An antibody Fv against an Hpt domain-containing protein

The surface that the binder covered was a helical patch on an Hpt domain-containing protein from Gammaproteobacteria, where leucines and aromatic residues lay among polar and charged side chains. Every structure and outcome here came from computation, and none from measurement.

The target sequence: MNQNGKSSSDSVAIQLAELQESYILKLDQKLSEILNLWLSSKTSNHSKESMHKLYRAVHAVAGTSSILNITQVSRVCIEIQNILLPMTNGSSDEDQNIALLEDQFKKLDLVFKNRDFNPKPINLNN

The starting Fv, numbered sequentially along each chain: VH: DVQLKQSGPGLVQPSQSLSITCTVSGFSLTTYLVHWVRQSPGKGLEWLGVIFLGGDTLYNAAFISRLTISKDNSKSQVFFKMNSLQANDTGIYYCGRIFGLYTIDYWGQGTSVTVSS VL: DIQMTQTTSSLSASLGDRVTISCRASQDISNSLNWYQQKPDGTVKLLIYYAKNLASGVPSRFSGSGSGTDYSLTISNLEQEDIATYFCQQGDDSTLTFGGGTKLEIK

Predicted complex (target, then binder):
Amino acid sequence: MNQNGKSSSDSVAIQLAELQESYILKLDQKLSEILNLWLSSKTSNHSKESMHKLYRAVHAVAGTSSILNITQVSRVCIEIQNILLPMTNGSSDEDQNIALLEDQFKKLDLVFKNRDFNPKPINLNN
Amino acid sequence: DVQLKQSGPGLVQPSQSLSITCTVSGFSLTTYLVHWVRQSPGKGLEWLGVIFLGGDTLYNAAFISRLTISKDNSKSQVFFKMNSLQANDTGIYYCGRIFGLYTIDYWGQGTSVTVSS
Amino acid sequence: DIQMTQTTSSLSASLGDRVTISCRASQDISNSLNWYQQKPDGTVKLLIYYAKNLASGVPSRFSGSGSGTDYSLTISNLEQEDIATYFCQQGDDSTLTFGGGTKLEIK
Repeated sequence: MNQNGKSSSDSVAIQLAELQESYILKLDQKLSEILNLWLSSKTSNHSKESMHKLYRAVHAVAGTSSILNITQVSRVCIEIQNILLPMTNGSSDEDQNIALLEDQFKKLDLVFKNRDFNPKPINLNN
Repeated sequence: DVQLKQSGPGLVQPSQSLSITCTVSGFSLTTYLVHWVRQSPGKGLEWLGVIFLGGDTLYNAAFISRLTISKDNSKSQVFFKMNSLQANDTGIYYCGRIFGLYTIDYWGQGTSVTVSS
Repeated sequence: DIQMTQTTSSLSASLGDRVTISCRASQDISNSLNWYQQKPDGTVKLLIYYAKNLASGVPSRFSGSGSGTDYSLTISNLEQEDIATYFCQQGDDSTLTFGGGTKLEIK
């Protein structure tokens, strides 16, 4: 036990909170980039190359925000990546998927604009 | 502190070119798009074009033949050039930062352009 | 392109009044509507995004409403600093189209 009365589980919780805070500081740039990749995909009429690039950016944020319990962001990014994945494989109806993506990117845009980045606490068997 | 500061001439002769430099601070051109919009007495606010993060551009079809937008990320500058100005190009020209999708949250102070004949 | 119409080009009102400015889109824009304020000196700022959400630093006397094709900006308790031209702008597709503006003056 350290002199501050903290256990090893408290130290892990503090480190995870610092990772959340550090990642939240980066989210402005990451979400801006994703939204701008979506806008840029329109210049190529949603080419497979542009959608694959978009998928990679969304997938990275979905994964990290999920682990760090930033649920408003992770929830929307997971829905977006699930629509994008079949499109990168050429296995789905592109017009229907573009319409679904329009709806989801508007939701992500609102999360971004409202700064809905506040994480739920990460539970480590308190 | 997000700012977009515009420079450029206010008076232009017919058939000459307009050049405006938009110098940004408080954000990176590697993170945010910059749009150009003008306000004219005859047509109000018109979107002119956008420069994307990678340097690609999209222009309003009415201006594509005479408009060039470019940028220098390291100098935090966006460059606007429009050729062959005529009297109906008189107006106020703005650069603006895109905020997420299709929203301009910070505008430059505007460059008032008069095309005298 | 989506056409944005502000049929009232000019309004006069008294300090303390409630003022409503209307905007119509040529098609359903699913609340993807922005409002901007242009001051007499030409400076422009974002007031409202997604029809009803106040941008950072905008006084609560501003509010947005509407859906589908019909939208409104309301200023409650009009103040001197609210002398400006107000523009709507659709954010529903890849083009940015603006309403013609409504110039607000104090009587």

Binder residues are marked VH or VL, and unmarked residues belong to the target. At the start, the first two VH loops lay around N36 and T43, while the third reached L35, L39, D109 and K113. VL covered the stretch from K106 to N114. Each design was compared with the parent, meaning the best design up to that point.

The first design, VH L53→M + VL S30→W, had lower predicted affinity. Methionine met N36 as leucine had, while tryptophan found no steady contact. VH L101 also lost touch with W38, but the decline could not be assigned to either mutation.

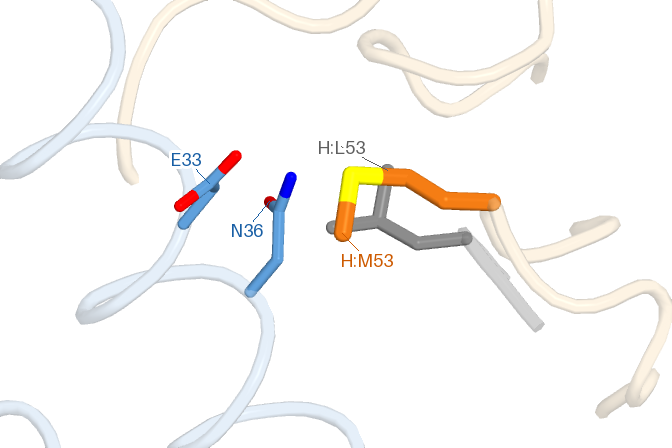
VH L53→M beside target E33 and N36, with the old side chain in gray, the new one in orange and target residues in blue. Throughout, dashed lines are the polar contacts of just the one model drawn; a bond that most other predictions lack is treated as absent in the text.

VH F52→V was predicted to boost binding. Valine gave up the ring's contact with L39 but kept S40 and T43, and neighboring VH L53 gained a backbone hydrogen bond to S40. The smaller side chain may have let the loop settle closer to the helix. This became the parent.

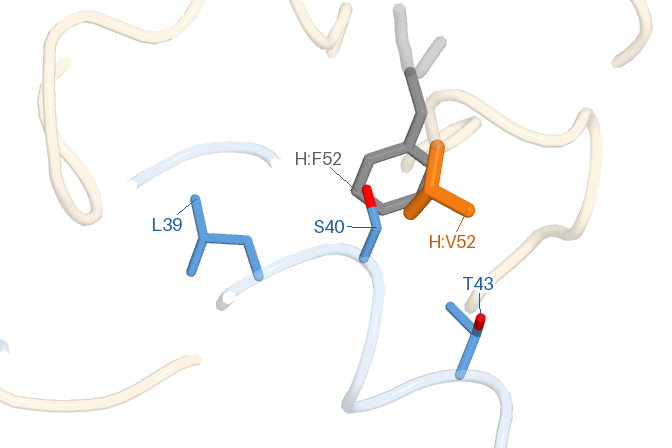
VH F52→V with target L39, S40 and T43.

With VH G100→H + VH L101→E, predicted binding was far weaker, and no reliable pose emerged. The glycine had skimmed the target from L35 to K113, and the leucine had rested against L35, L39 and D109. Crowding, or an acid placed beside D109, could have been responsible.

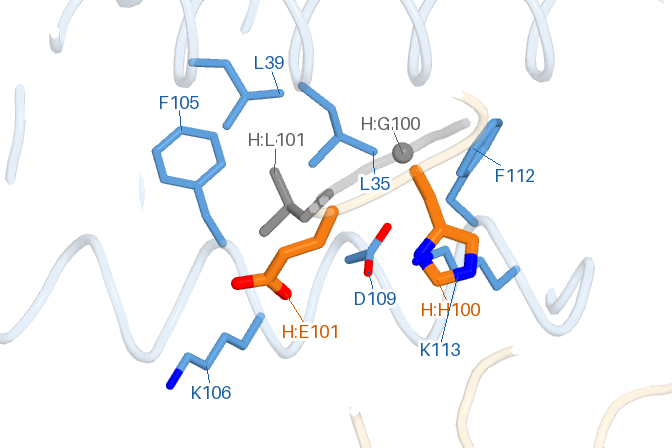
VH G100→H + VH L101→E laid onto the parent's pose, with target L35, L39, D109 and K113 among the residues drawn.

VL N53→T left predicted affinity about the same. Asparagine had hydrogen-bonded to N114, whereas threonine only grazed it, so that bond seemed dispensable. The parent stayed.

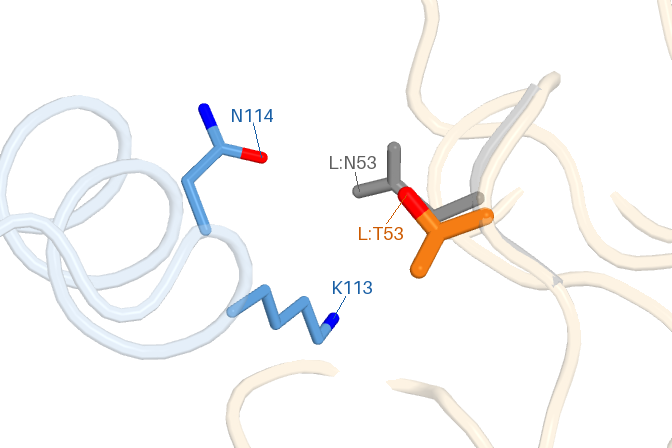
VL N53→T with target K113 and N114.

VL Y50→I gave a better predicted binder. Tyrosine had leaned on L110 in the parent, and isoleucine reached both L110 and K113. A compact, branched side chain probably suited the leucine and the hydrocarbon stem of the lysine. The mutation was carried forward.

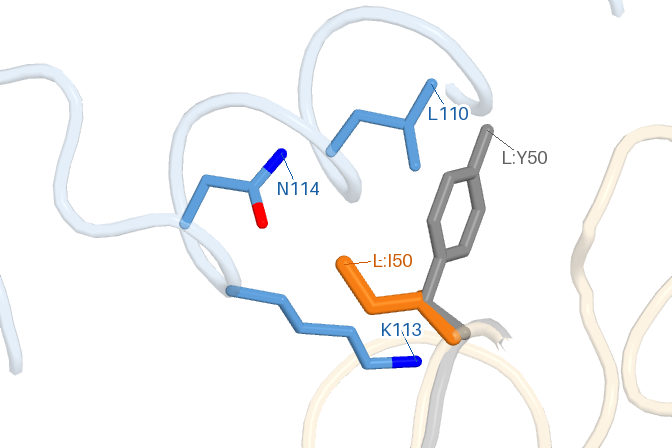
VL Y50→I with target L110, K113 and N114.

VL N53→Y was inferior by the score. Tyrosine still hydrogen-bonded to N114 and lay against it, but lost the bond that asparagine now made to the K113 backbone. Since threonine had been tolerated with little contact, the ring's bulk was a likelier cause than a missing bond.

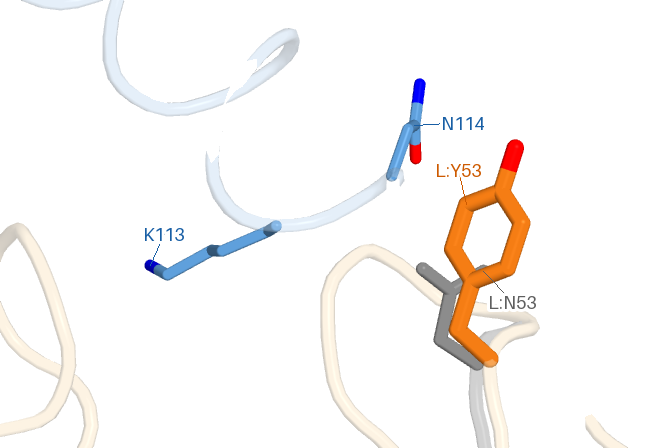
VL N53→Y with target K113 and N114.

For VL I50→Y + VL N53→Y, predicted affinity was lower. VL Y50 touched L110 but not K113, and VL Y53 met N114 without either of asparagine's hydrogen bonds. Each tyrosine had fared worse separately, and pairing them brought no rescue.

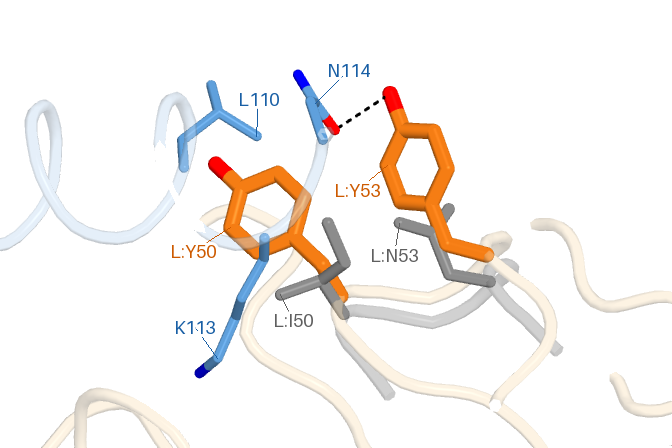
VL I50→Y + VL N53→Y with target L110, K113 and N114.

VH F99→L was predicted to diminish binding sharply. Leucine touched F112 and K113 just as phenylalanine had, and although VL N53 lost its bond to the K113 backbone, the contacts did not explain so large a drop. A flat ring may have fitted those two side chains more closely.

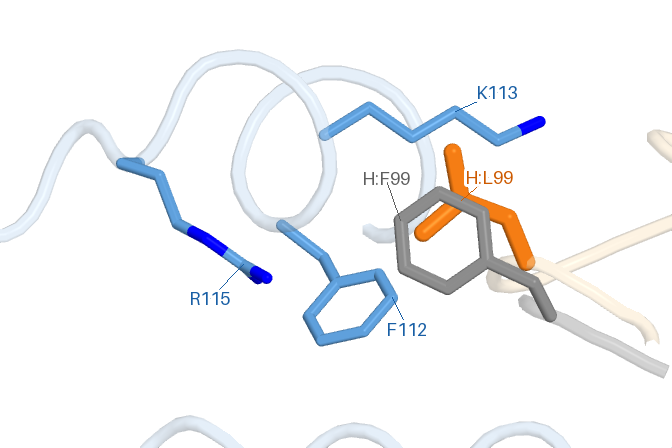
VH F99→L with target F112, K113 and R115.

VH T31→Q + VH L33→F made a much poorer predicted binder. Glutamine kept the backbone hydrogen bond to N36 but lost threonine's contact with E33, while phenylalanine met N36 and L39 as leucine had. Both side chains grew, perhaps crowding the helix, but neither was tried alone.

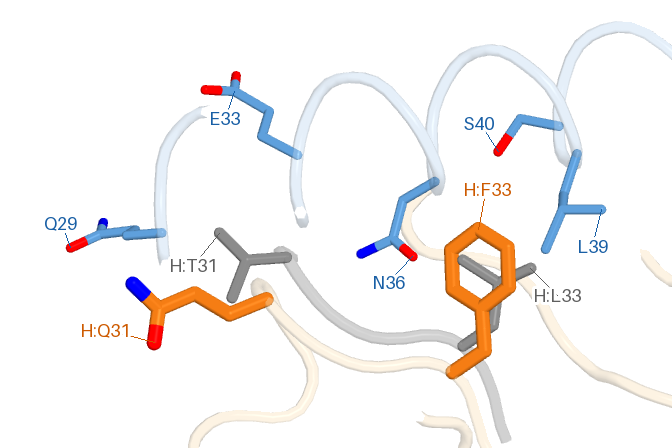
VH T31→Q + VH L33→F with target Q29, E33, N36, L39 and S40.

Predicted binding was far weaker for VH D56→G + VH G100→T, which yielded no trustworthy pose. The aspartate had rested against T43, and the glycine had lain near L35, D109 and F112. Both designs that replaced VH G100 had lost their pose, suggesting little room for a side chain there, though each carried a second mutation.

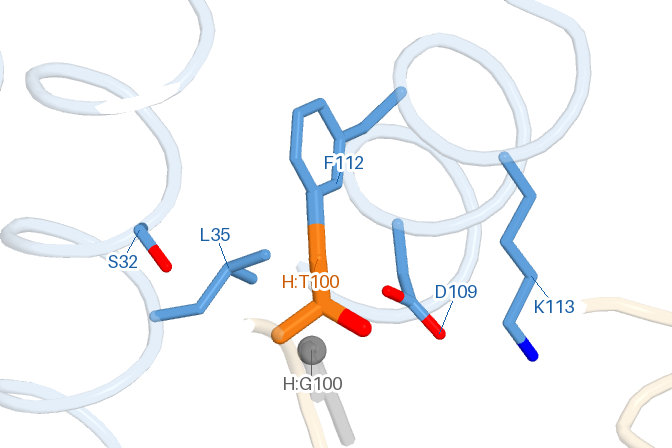
The VH G100→T mutation with target S32, L35, D109, F112 and K113.

With VH L53→D, predicted affinity was much lower. Leucine had covered N36 and L37, whereas aspartate left both and merely brushed S40. A short, charged side chain was presumably a poor partner for the nonpolar L37.

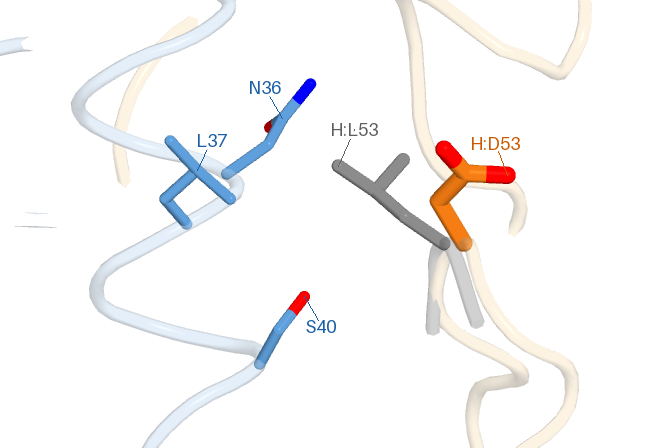
VH L53→D with target N36, L37 and S40.

VH Y32→T + VH L58→M was superior by the score. Methionine settled against T43, which leucine had only grazed. Threonine kept a faint contact with N36 and dropped tyrosine's equally faint ones with Q29 and S32, while VH L101 gained K106. Neither mutation could take sole credit, and both entered the new parent.

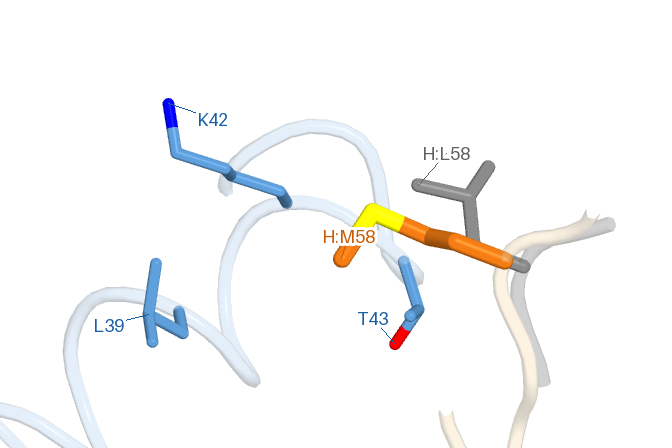
The VH L58→M mutation with target L39, K42 and T43.

VH M58→G made no clear difference to predicted binding. Most of the contact with T43 disappeared, but VH I98 reached L39 and VH Y102 hydrogen-bonded to K42. Either these gains compensated or the methionine had contributed little. The parent was retained.

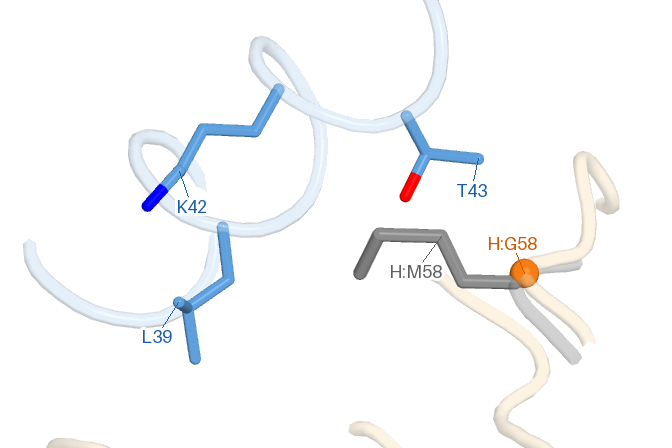
VH M58→G with target L39, K42 and T43.

VH L101→E, this time alone, gave a far poorer predicted binder. Glutamate kept the backbone hydrogen bonds to D109 and K113 and added a hydrogen bond to W38. However, it lost leucine's contacts with L35, L39 and K106 and brought a negative charge close to D109. Lost nonpolar contact and repulsion probably outweighed the new bond.

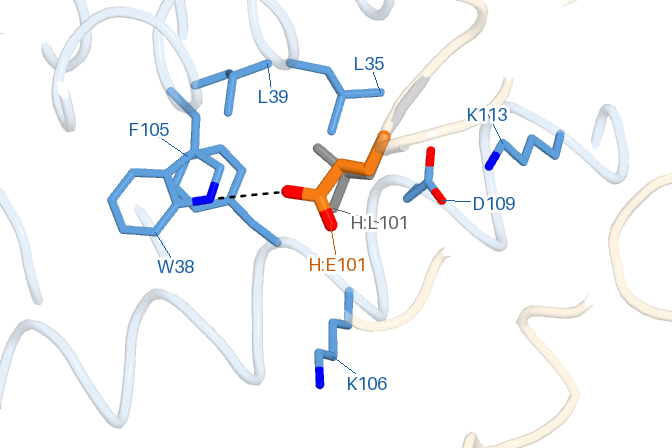
VH L101→E with target L35, W38, L39, D109 and nearby residues.

The score was essentially unchanged by VH T57→N. Both side chains made only glancing contact with T43, so the position appeared peripheral, and threonine stayed.

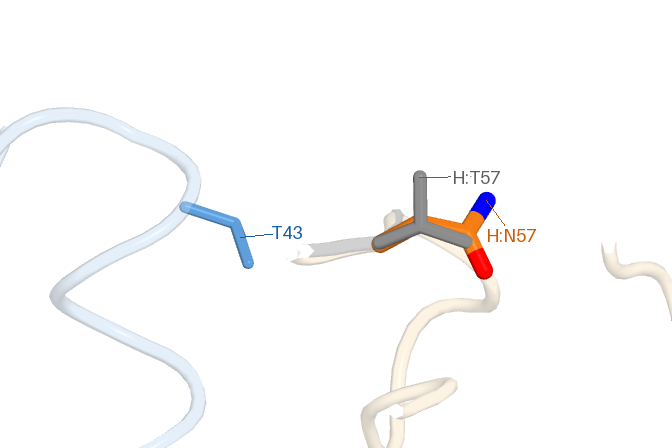
VH T57→N with target T43.

VH L101→M + VL Y49→K was about level with the parent in predicted affinity. Methionine kept all of leucine's contacts and added W38 and F105, while lysine lay against K113 as tyrosine had. A gain from one mutation might have masked a cost from the other, and neither was adopted.

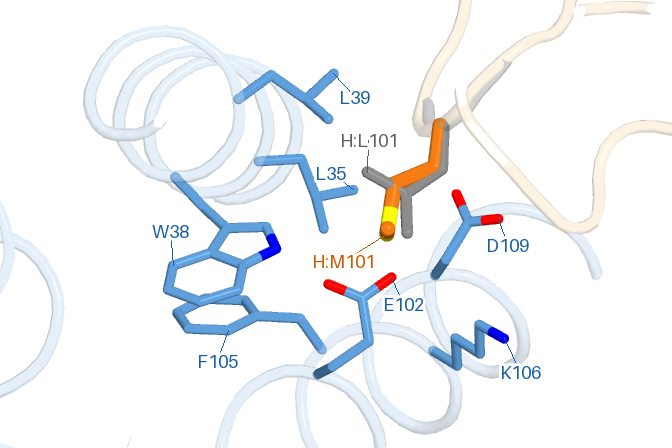
The VH L101→M mutation with target L35, W38, L39, F105 and nearby residues.

VH F99→Y also left predicted binding roughly where it was, and the parent stood. Tyrosine lay against F112 and K113 like phenylalanine. Set beside the leucine result, this suggested that the aromatic ring mattered and the hydroxyl did not.

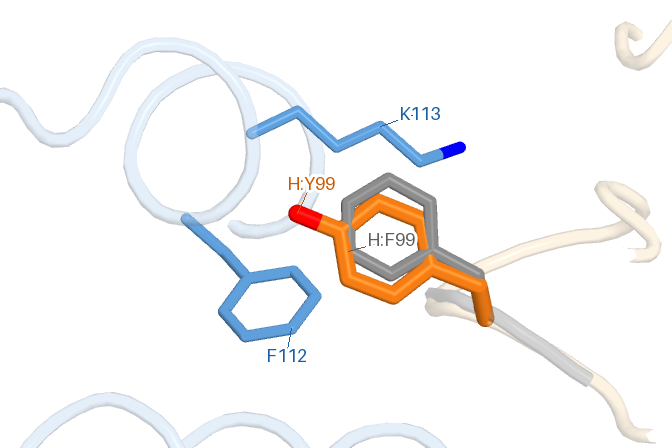
VH F99→Y with target F112 and K113.

The best design overall carried VH Y32→T + VH F52→V + VH L58→M + VL Y50→I. Its predicted binding was far stronger than that of the starting Fv, and its interface was modelled with confidence.

Its sequences: VH: DVQLKQSGPGLVQPSQSLSITCTVSGFSLTTTLVHWVRQSPGKGLEWLGVIVLGGDTMYNAAFISRLTISKDNSKSQVFFKMNSLQANDTGIYYCGRIFGLYTIDYWGQGTSVTVSS VL: DIQMTQTTSSLSASLGDRVTISCRASQDISNSLNWYQQKPDGTVKLLIYIAKNLASGVPSRFSGSGSGTDYSLTISNLEQEDIATYFCQQGDDSTLTFGGGTKLEIK

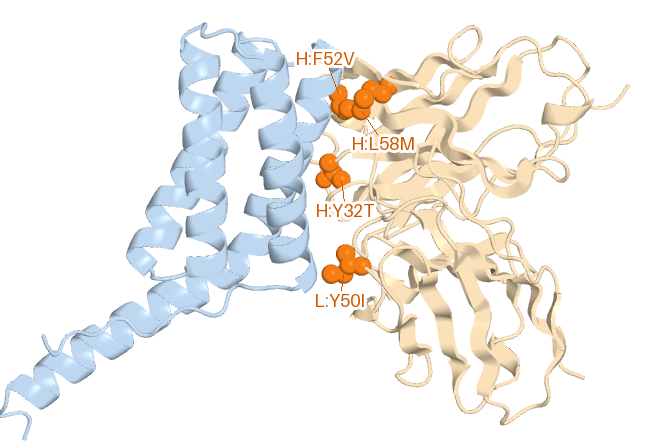
The final complex, with the target in pale blue, the binder in pale orange and the side chains that differ from the start as orange spheres.

What the predictions favored, then, was an interface centered on the third VH loop. That meant an aromatic ring at VH 99 against F112 and K113, probably glycine at VH 100, and leucine or perhaps methionine at VH 101 against L35 and L39, with its backbone bonded to D109 and K113. Around this core they favored compact nonpolar side chains: valine at VH 52 by S40 and T43, leucine at VH 53 over N36 and L37, and isoleucine at VL 50 against L110 and K113. A small polar residue suited VL 53, and VH 57 and VH 58 seemed permissive. The best design also kept a salt bridge from VL D92 to K106, though its worth was never tested.

The predictions argued against acids at VH 53 or VH 101, against leucine in place of the ring at VH 99, and against aromatic bulk at VH 52, VL 50 or VL 53. Less certainly, because the evidence came from paired mutations, they also discouraged adding a side chain at VH 100 or enlarging VH 31 and VH 33 together.